The target is ALG13, a UDP-N-acetylglucosamine transferase subunit, from the microsporidian Nematocida ausubeli.

Target sequence: MRLVITTGSFGFNQLIDRIILSIDIISLQYNEIYIQYGMKEPESLKNLCLDGIPVRIHKVRYYSDINEFVMGADLIITHGGTGTVISLLGNTSLLGNIPFIVIPNKELINNHQVEYCDSISSDIFVSDLDSVVNDILKGGVQKRRLGLSESLWAEEIMPYL

Starting binder, 90 residues: MSEKDKILWLFVAHFFEKIMEEDPENEEKWDDMYEELKDLVKKGKLTEKTFEKVVKKYSGLIERAKNPEKVEKLIKALEKVVKKINKYYN

Structure prediction before any mutation:
Amino acid sequence: MRLVITTGSFGFNQLIDRIILSIDIISLQYNEIYIQYGMKEPESLKNLCLDGIPVRIHKVRYYSDINEFVMGADLIITHGGTGTVISLLGNTSLLGNIPFIVIPNKELINNHQVEYCDSISSDIFVSDLDSVVNDILKGGVQKRRLGLSESLWAEEIMPYL
Amino acid sequence: MSEKDKILWLFVAHFFEKIMEEDPENEEKWDDMYEELKDLVKKGKLTEKTFEKVVKKYSGLIERAKNPEKVEKLIKALEKVVKKINKYYN
């Protein structure tokens, strides 16, 4: 299975560090892991030694198109940038109903992500650093109740994003 | 909060993140404008008309932004998004 991790422009090194720390157990379920790491690559990712662990790690600093980056994922872990959440909620015909888990990045000053995540936590899967590895091993639960029709999304809203 | 208002909040947050990237020196003032729009969303009162009133209140900030043409495009796009979302749910 494929796990995809997004961390935004600034990155989310605590999240990446947590994933790397548990790579041996995560790799039992996900043999392919994509990591977008942002501004500064964390040392845990830079110095990662797989030492016979049967997993492929694909790492990029940035991606140009979120839909291309997450395509084919079985589970998405995201810091929950508003553009990422909007894309995941709106592109169900292209992406299918890929389960995603939001881990808000509390390290960002003026972090609107935390506020909007709290407001919609009954509608999307919002988790935290302490729970994320367990949630990955459970395979994510699809909680997506906020829905934009594809006609509203593709025809009316996307041109302005 | 209604589904409509949750979606409105997400787009308001998104567009203001982009505005702050275009004019980071005025981040505190952009946050003030964001907070007014967020309050309207929480009360179920964010419409095209109430959005326009907030834009008018902050017209000076918009005109003096580092990239005023780009900021104006983002605000106009958000206005259209607010209108379309309200129309879809009504």

The structures and binding outcomes described here were all computed, and none was measured in a laboratory.

The first step made the change L10->N in the parent sequence, meaning the best design so far, which here was the starting binder. L10->N was predicted to weaken binding to the target. L10 sat in the binder's helix 1, where its side chain packed against T82, V85, I86 and Y116 of the target. With N10 the model settled on no reliable placement of the binder, so there were no new contacts to compare. A likely reason is polarity: asparagine's amide is a poor match for the mostly nonpolar surroundings that leucine had filled. The parent sequence stayed as it was.

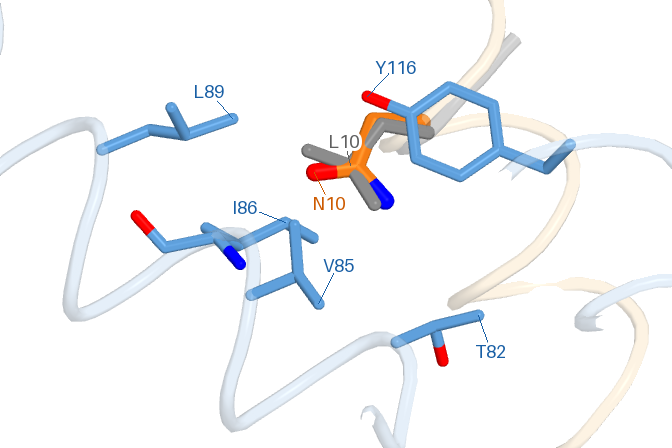
The L10->N change, with the old side chain in gray, the new one in orange and target residues T82, V85, I86, L89 and Y116 in blue. These views use one predicted model apiece and draw its polar contacts as dashes; the text follows the consensus of the predictions, so the two can differ.

The next step changed D31->E, in helix 2 of the binder. As a result of D31->E, predicted affinity held about level. D31 had only grazed the target's H112, whereas E31 packed against H112 and hydrogen-bonded to it. Elsewhere, the binder's E3 gained a hydrogen bond to the backbone of target G147, while F11 lost its packing on L148. The gains and the loss may roughly have offset each other, though the contacts cannot prove it. D31 was kept.

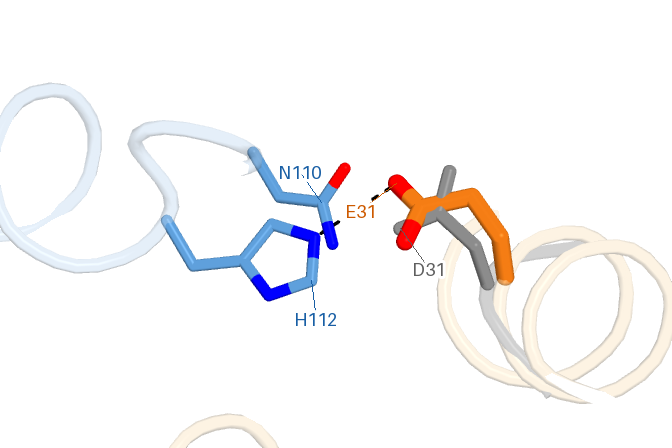
The D31->E change beside target residues N110 and H112.

The third step returned to position 10 with L10->Y. Once L10->Y was made, the modelled interaction with the target was badly undermined, a large drop from the parent sequence. The leucine being replaced still packed on T82, V85, I86 and Y116. As with asparagine, the model gave no trustworthy pose for the changed binder, so the new side chain's contacts could not be read. Tyrosine is aromatic, but it is also much bulkier than leucine and carries a hydroxyl group, and the likely problem is that this site has no room for it. L10 remained in place.

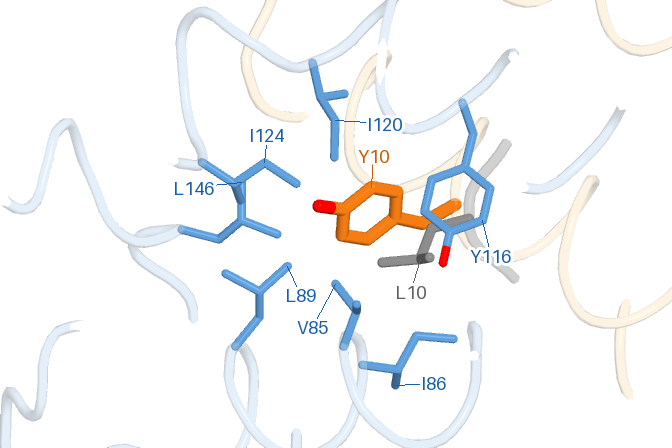
The L10->Y change, shown with target residues V85, I86, L89, Y116, I120, I124 and L146.

The fourth step tried Y89->F, near the end of helix 4. Flagging Y89->F: its predicted binding was probably indistinguishable from that of the parent sequence. Y89 had made only slight contact with G147 of the target, and F89 made no lasting contact at all. The change removes one hydroxyl group and keeps the ring, so with so little interface at stake, a flat result is unsurprising. Y89 was retained.

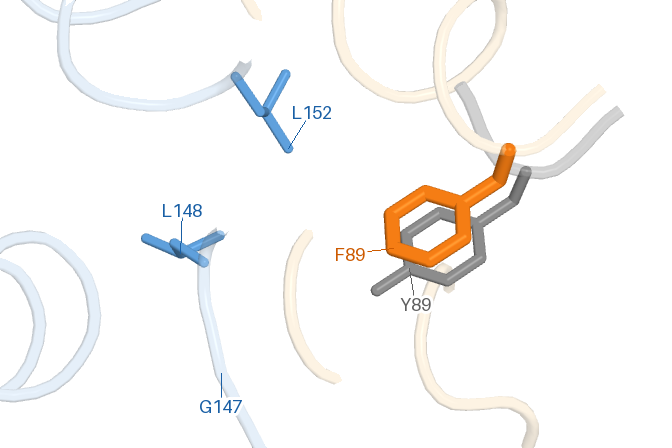
The Y89->F change near target residues G147, L148 and L152.

The fifth step made the change H14->L in helix 1. H14->L was predicted to weaken binding to the target. H14 had done two jobs: it packed on T82 and I86, and its side chain hydrogen-bonded both to T82 and to the backbone of G83. L14 kept the packing and added a contact with L161, but it lost both hydrogen bonds, and the neighboring L10 no longer packed on T82. The inference is that leucine's extra nonpolar contact did not repay the lost polar ones. H14 stayed.

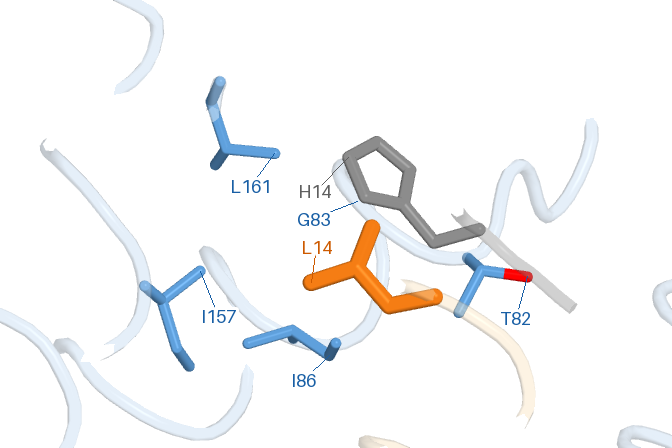
The H14->L change, with target residues T82, G83, I86, I157 and L161.

The sixth step changed the residue next door, A13->L. As a result of A13->L, predicted affinity increased, and by a large margin. A13 had been too small to do more than brush T82 and H112. L13 packed on T82, H112, Q113 and Y116 of the target. The backbone of the binder's K6 also gained a hydrogen bond to Y116, while E17 lost its packing on T82. The simplest reading is that a larger nonpolar side chain filled space that alanine had left open. L13 was carried forward, so the parent sequence now contained A13->L.

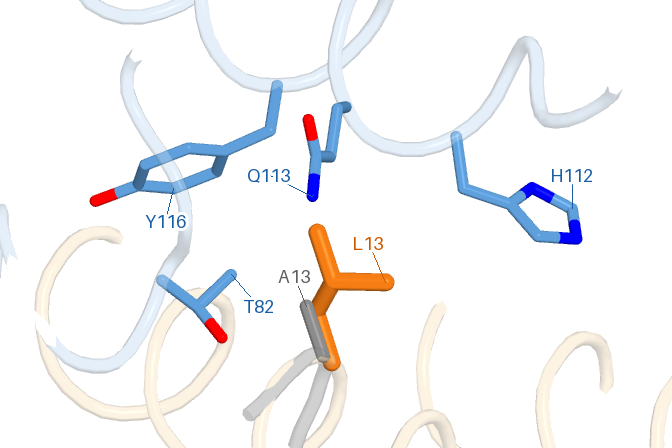
The A13->L change among target residues T82, H112, Q113 and Y116.

The seventh step made the change A77->N in helix 4. Once A77->N was made, the modelled interaction with the target was preserved at about the level of the parent sequence. A77 packed on the target's Y160. N77 kept that packing and added a side-chain hydrogen bond to the backbone of Y160. The binder's E27 also gained a hydrogen bond to N110, but Y88 lost its packing on S149. New hydrogen bonds on paper did not bring a predicted gain, and the contacts do not fully explain why. A77 was kept.

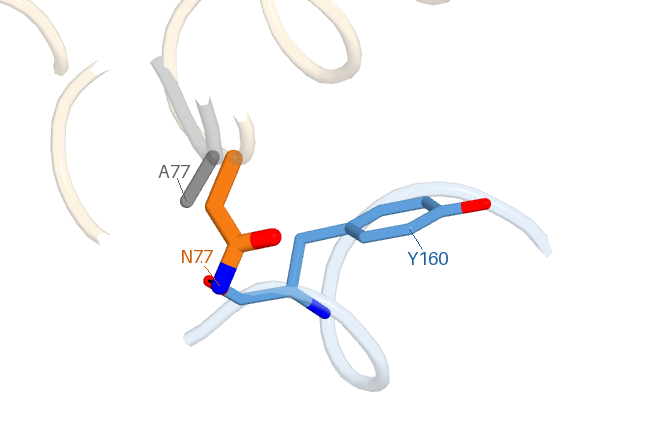
The A77->N change beside target residue Y160.

The eighth step tried K6->P in helix 1. Flagging K6->P: its predicted binding was probably looser than that of the parent sequence. K6 packed on I120, D123 and L146, and its positive charge formed a salt bridge with the negative D123. P6 still packed on I120, and the backbone hydrogen bond to Y116 survived, but every contact with D123 and L146 was gone. Y89 picked up packing on G147 in exchange. The loss of the charge pairing is a plausible cause, since proline's side chain has no charge to offer D123. K6 was retained.

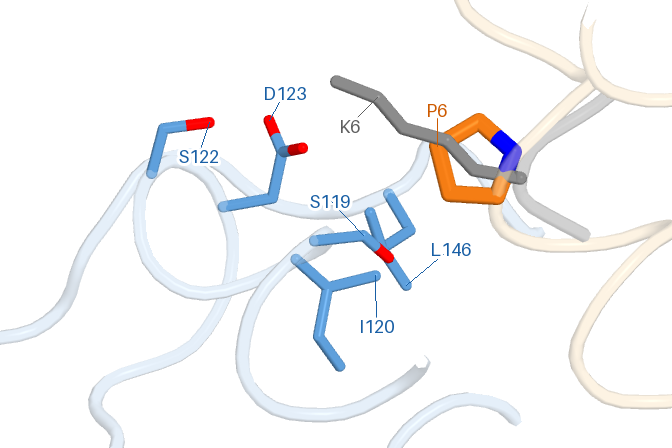
The K6->P change, with target residues S119, I120, S122, D123 and L146.

The ninth step repeated Y89->F, this time with L13 already in the parent sequence. Y89->F was again predicted to leave binding to the target essentially unchanged. Y89 only grazed G147, and F89 only grazed G147 and L152. Around it, I7 gained packing on G147, while V81 lost its contact with Y160 and Y88 its contact with S149. The hydroxyl group seems to matter little here, which agrees with the earlier attempt. Y89 stayed.

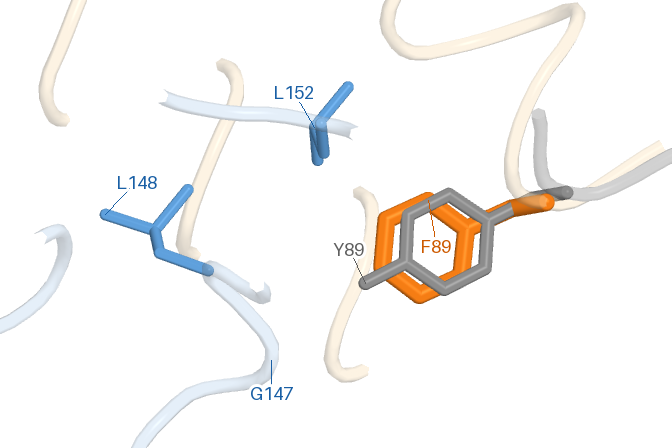
The Y89->F change in the L13-containing parent, near target residues G147, L148 and L152.

The tenth step made two changes together, E21->D in helix 1 and K80->I in helix 4. As a result of E21->D and K80->I, predicted affinity increased. Position 21 had no steady contact with the target before or after. K80 packed on the target's Y160, and I80 did the same, while V81 lost its packing on Y160. Isoleucine may suit an aromatic neighbor better than a charged lysine does, but the two changes were never tested apart, so neither can be given the credit. Both were carried forward together.

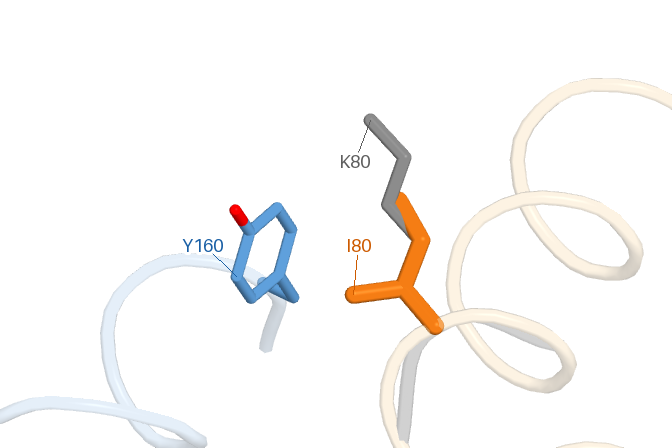
The K80->I change, one of the two made in this step, beside target residue Y160.

The eleventh step made the change I7->W in helix 1. Once I7->W was made, the modelled interaction with the target was strengthened. I7 packed on L146 and L148. W7 kept both and reached L89, G90 and G147 as well. There was a cost nearby, as L10 lost its packing on V85 and F11 lost its packing on L148. The likely reason for the net gain is size: tryptophan's broad, largely nonpolar side chain covers more of this surface than isoleucine can. W7 joined the parent sequence.

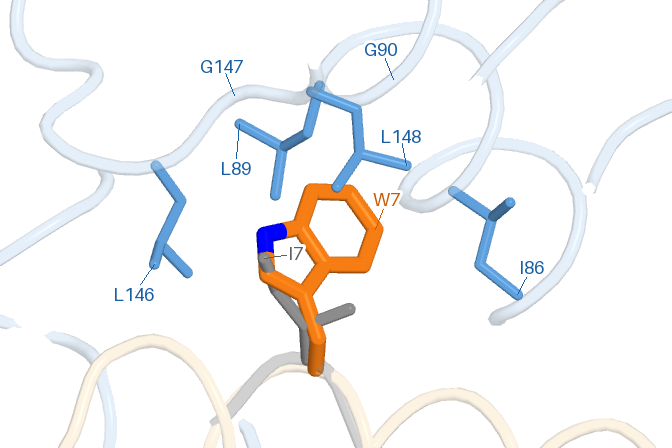
The I7->W change, with target residues I86, L89, G90, L146, G147 and L148.

The twelfth step came back to position 10 with L10->H. Flagging L10->H: its predicted binding was probably much looser than that of the parent sequence. This time the pose could be read, and the contacts looked generous. L10 had packed on T82, I86 and Y116. H10 packed on those three and V85, and its side chain hydrogen-bonded to Y116 and to the backbone of T82. Meanwhile W7 lost its contact with G90, and H14 lost its hydrogen bond to the backbone of G83. These small losses do not account for so large a drop. One possibility is that placing a polar ring in a mostly nonpolar site carries a cost that a contact list does not show. L10 was kept.

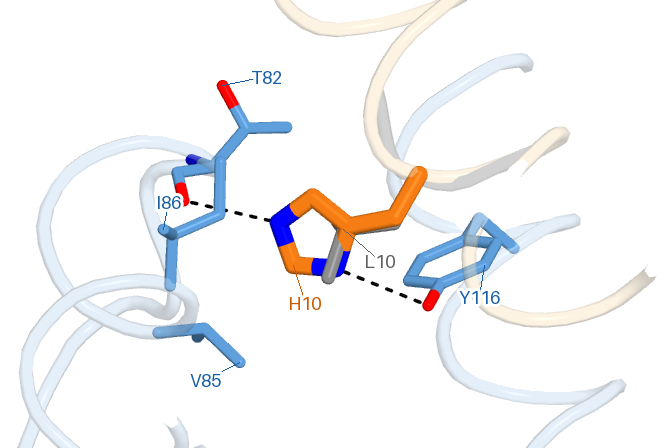
The L10->H change among target residues T82, V85, I86 and Y116.

The thirteenth step changed Y88->I in helix 4. Y88->I was predicted to weaken binding to the target. Y88 packed on S149 and L152, while I88 held on to L152 alone. The binder's V81 also lost its packing on I157. Isoleucine is nonpolar but smaller than tyrosine and has no ring, so it probably covers too little of the surface here. Y88 remained.

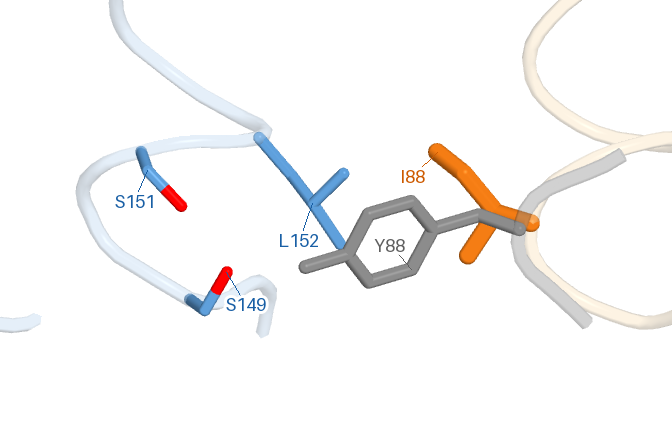
The Y88->I change near target residues S149, S151 and L152.

The fourteenth step made the change E3->D near the start of helix 1. As a result of E3->D, predicted affinity held about level. E3 packed on the target's L146, and D3 did too, though its negative charge now lay close to that of D123. The shorter side chain kept the one packing contact that E3 had made, which may be why little changed. E3 was retained.

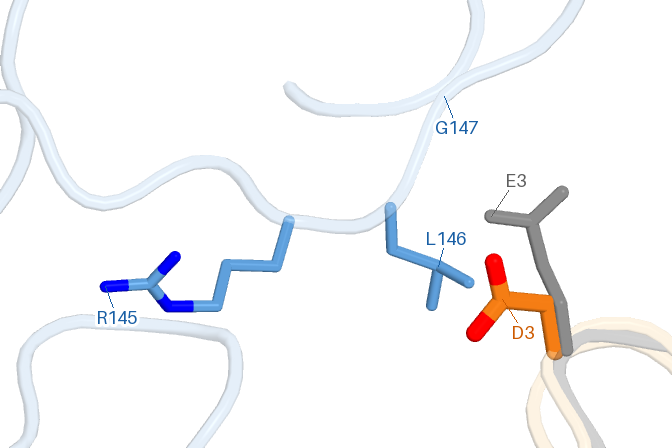
The E3->D change beside target residues R145, L146 and G147.

The fifteenth step tried F15->V in helix 1. Once F15->V was made, the modelled interaction with the target was severely undermined. F15 packed on L161, and V15 made no steady contact with the target. Valine is also nonpolar, so the likely fault is its size: it is too small to replace the phenylalanine ring. F15 stayed.

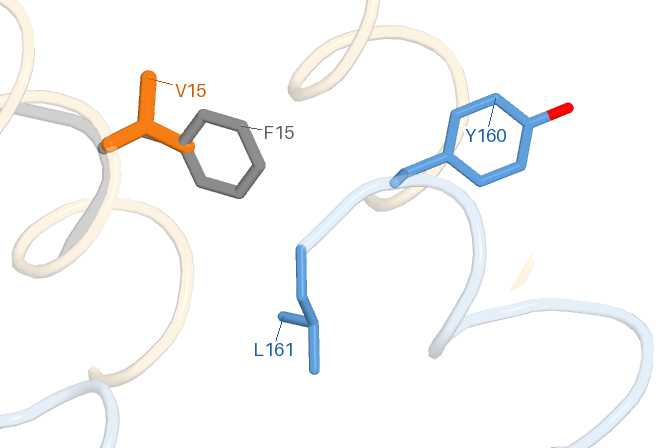
The F15->V change, with target residues Y160 and L161.

The sixteenth step made the change E17->N in helix 1. Flagging E17->N: its predicted binding was probably indistinguishable from that of the parent sequence. E17 packed on T82 and hydrogen-bonded to it, whereas N17 barely reached it. Other binder residues, including H14 and L13, also contact T82, which may be why this loss cost so little. E17 was kept.

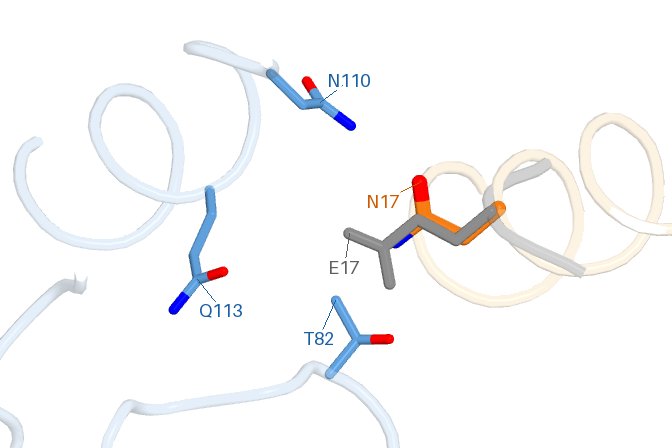
The E17->N change near target residues T82, N110 and Q113.

The best design overall is therefore the parent sequence that came out of the eleventh step. It carries I7->W, A13->L, E21->D and K80->I, and it is predicted to bind far better than the starting binder.

Final binder: MSEKDKWLWLFVLHFFEKIMDEDPENEEKWDDMYEELKDLVKKGKLTEKTFEKVVKKYSGLIERAKNPEKVEKLIKALEIVVKKINKYYN

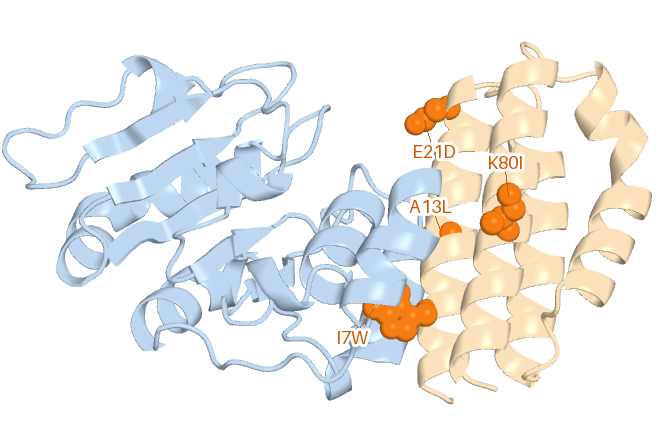
The whole final complex, with the target in pale blue, the binder in pale orange and the side chains that differ from the start as orange spheres.

For this target, the predictions favor a binder whose helix 1 carries most of the interface through well-sized nonpolar side chains. Position 10 wants leucine: asparagine, tyrosine and histidine all lost ground, so both polarity and extra bulk are best avoided there. Position 13 rewards leucine over alanine, position 7 rewards tryptophan over isoleucine, and position 15 needs something larger than valine, with phenylalanine the better of the two tried. Polar groups earn their place where they have a definite partner, as H14 does with T82 and G83, and K6 with D123.

On helix 4, tyrosine at 88 is favored over isoleucine. Isoleucine at 80 may help against Y160, but it was only tested alongside E21->D. Positions 3, 17, 31, 77 and 89 tolerated the changes tried, so they look like poor places to seek large gains. A final caution comes from A77->N and L10->H: an added hydrogen bond does not by itself mean better predicted binding.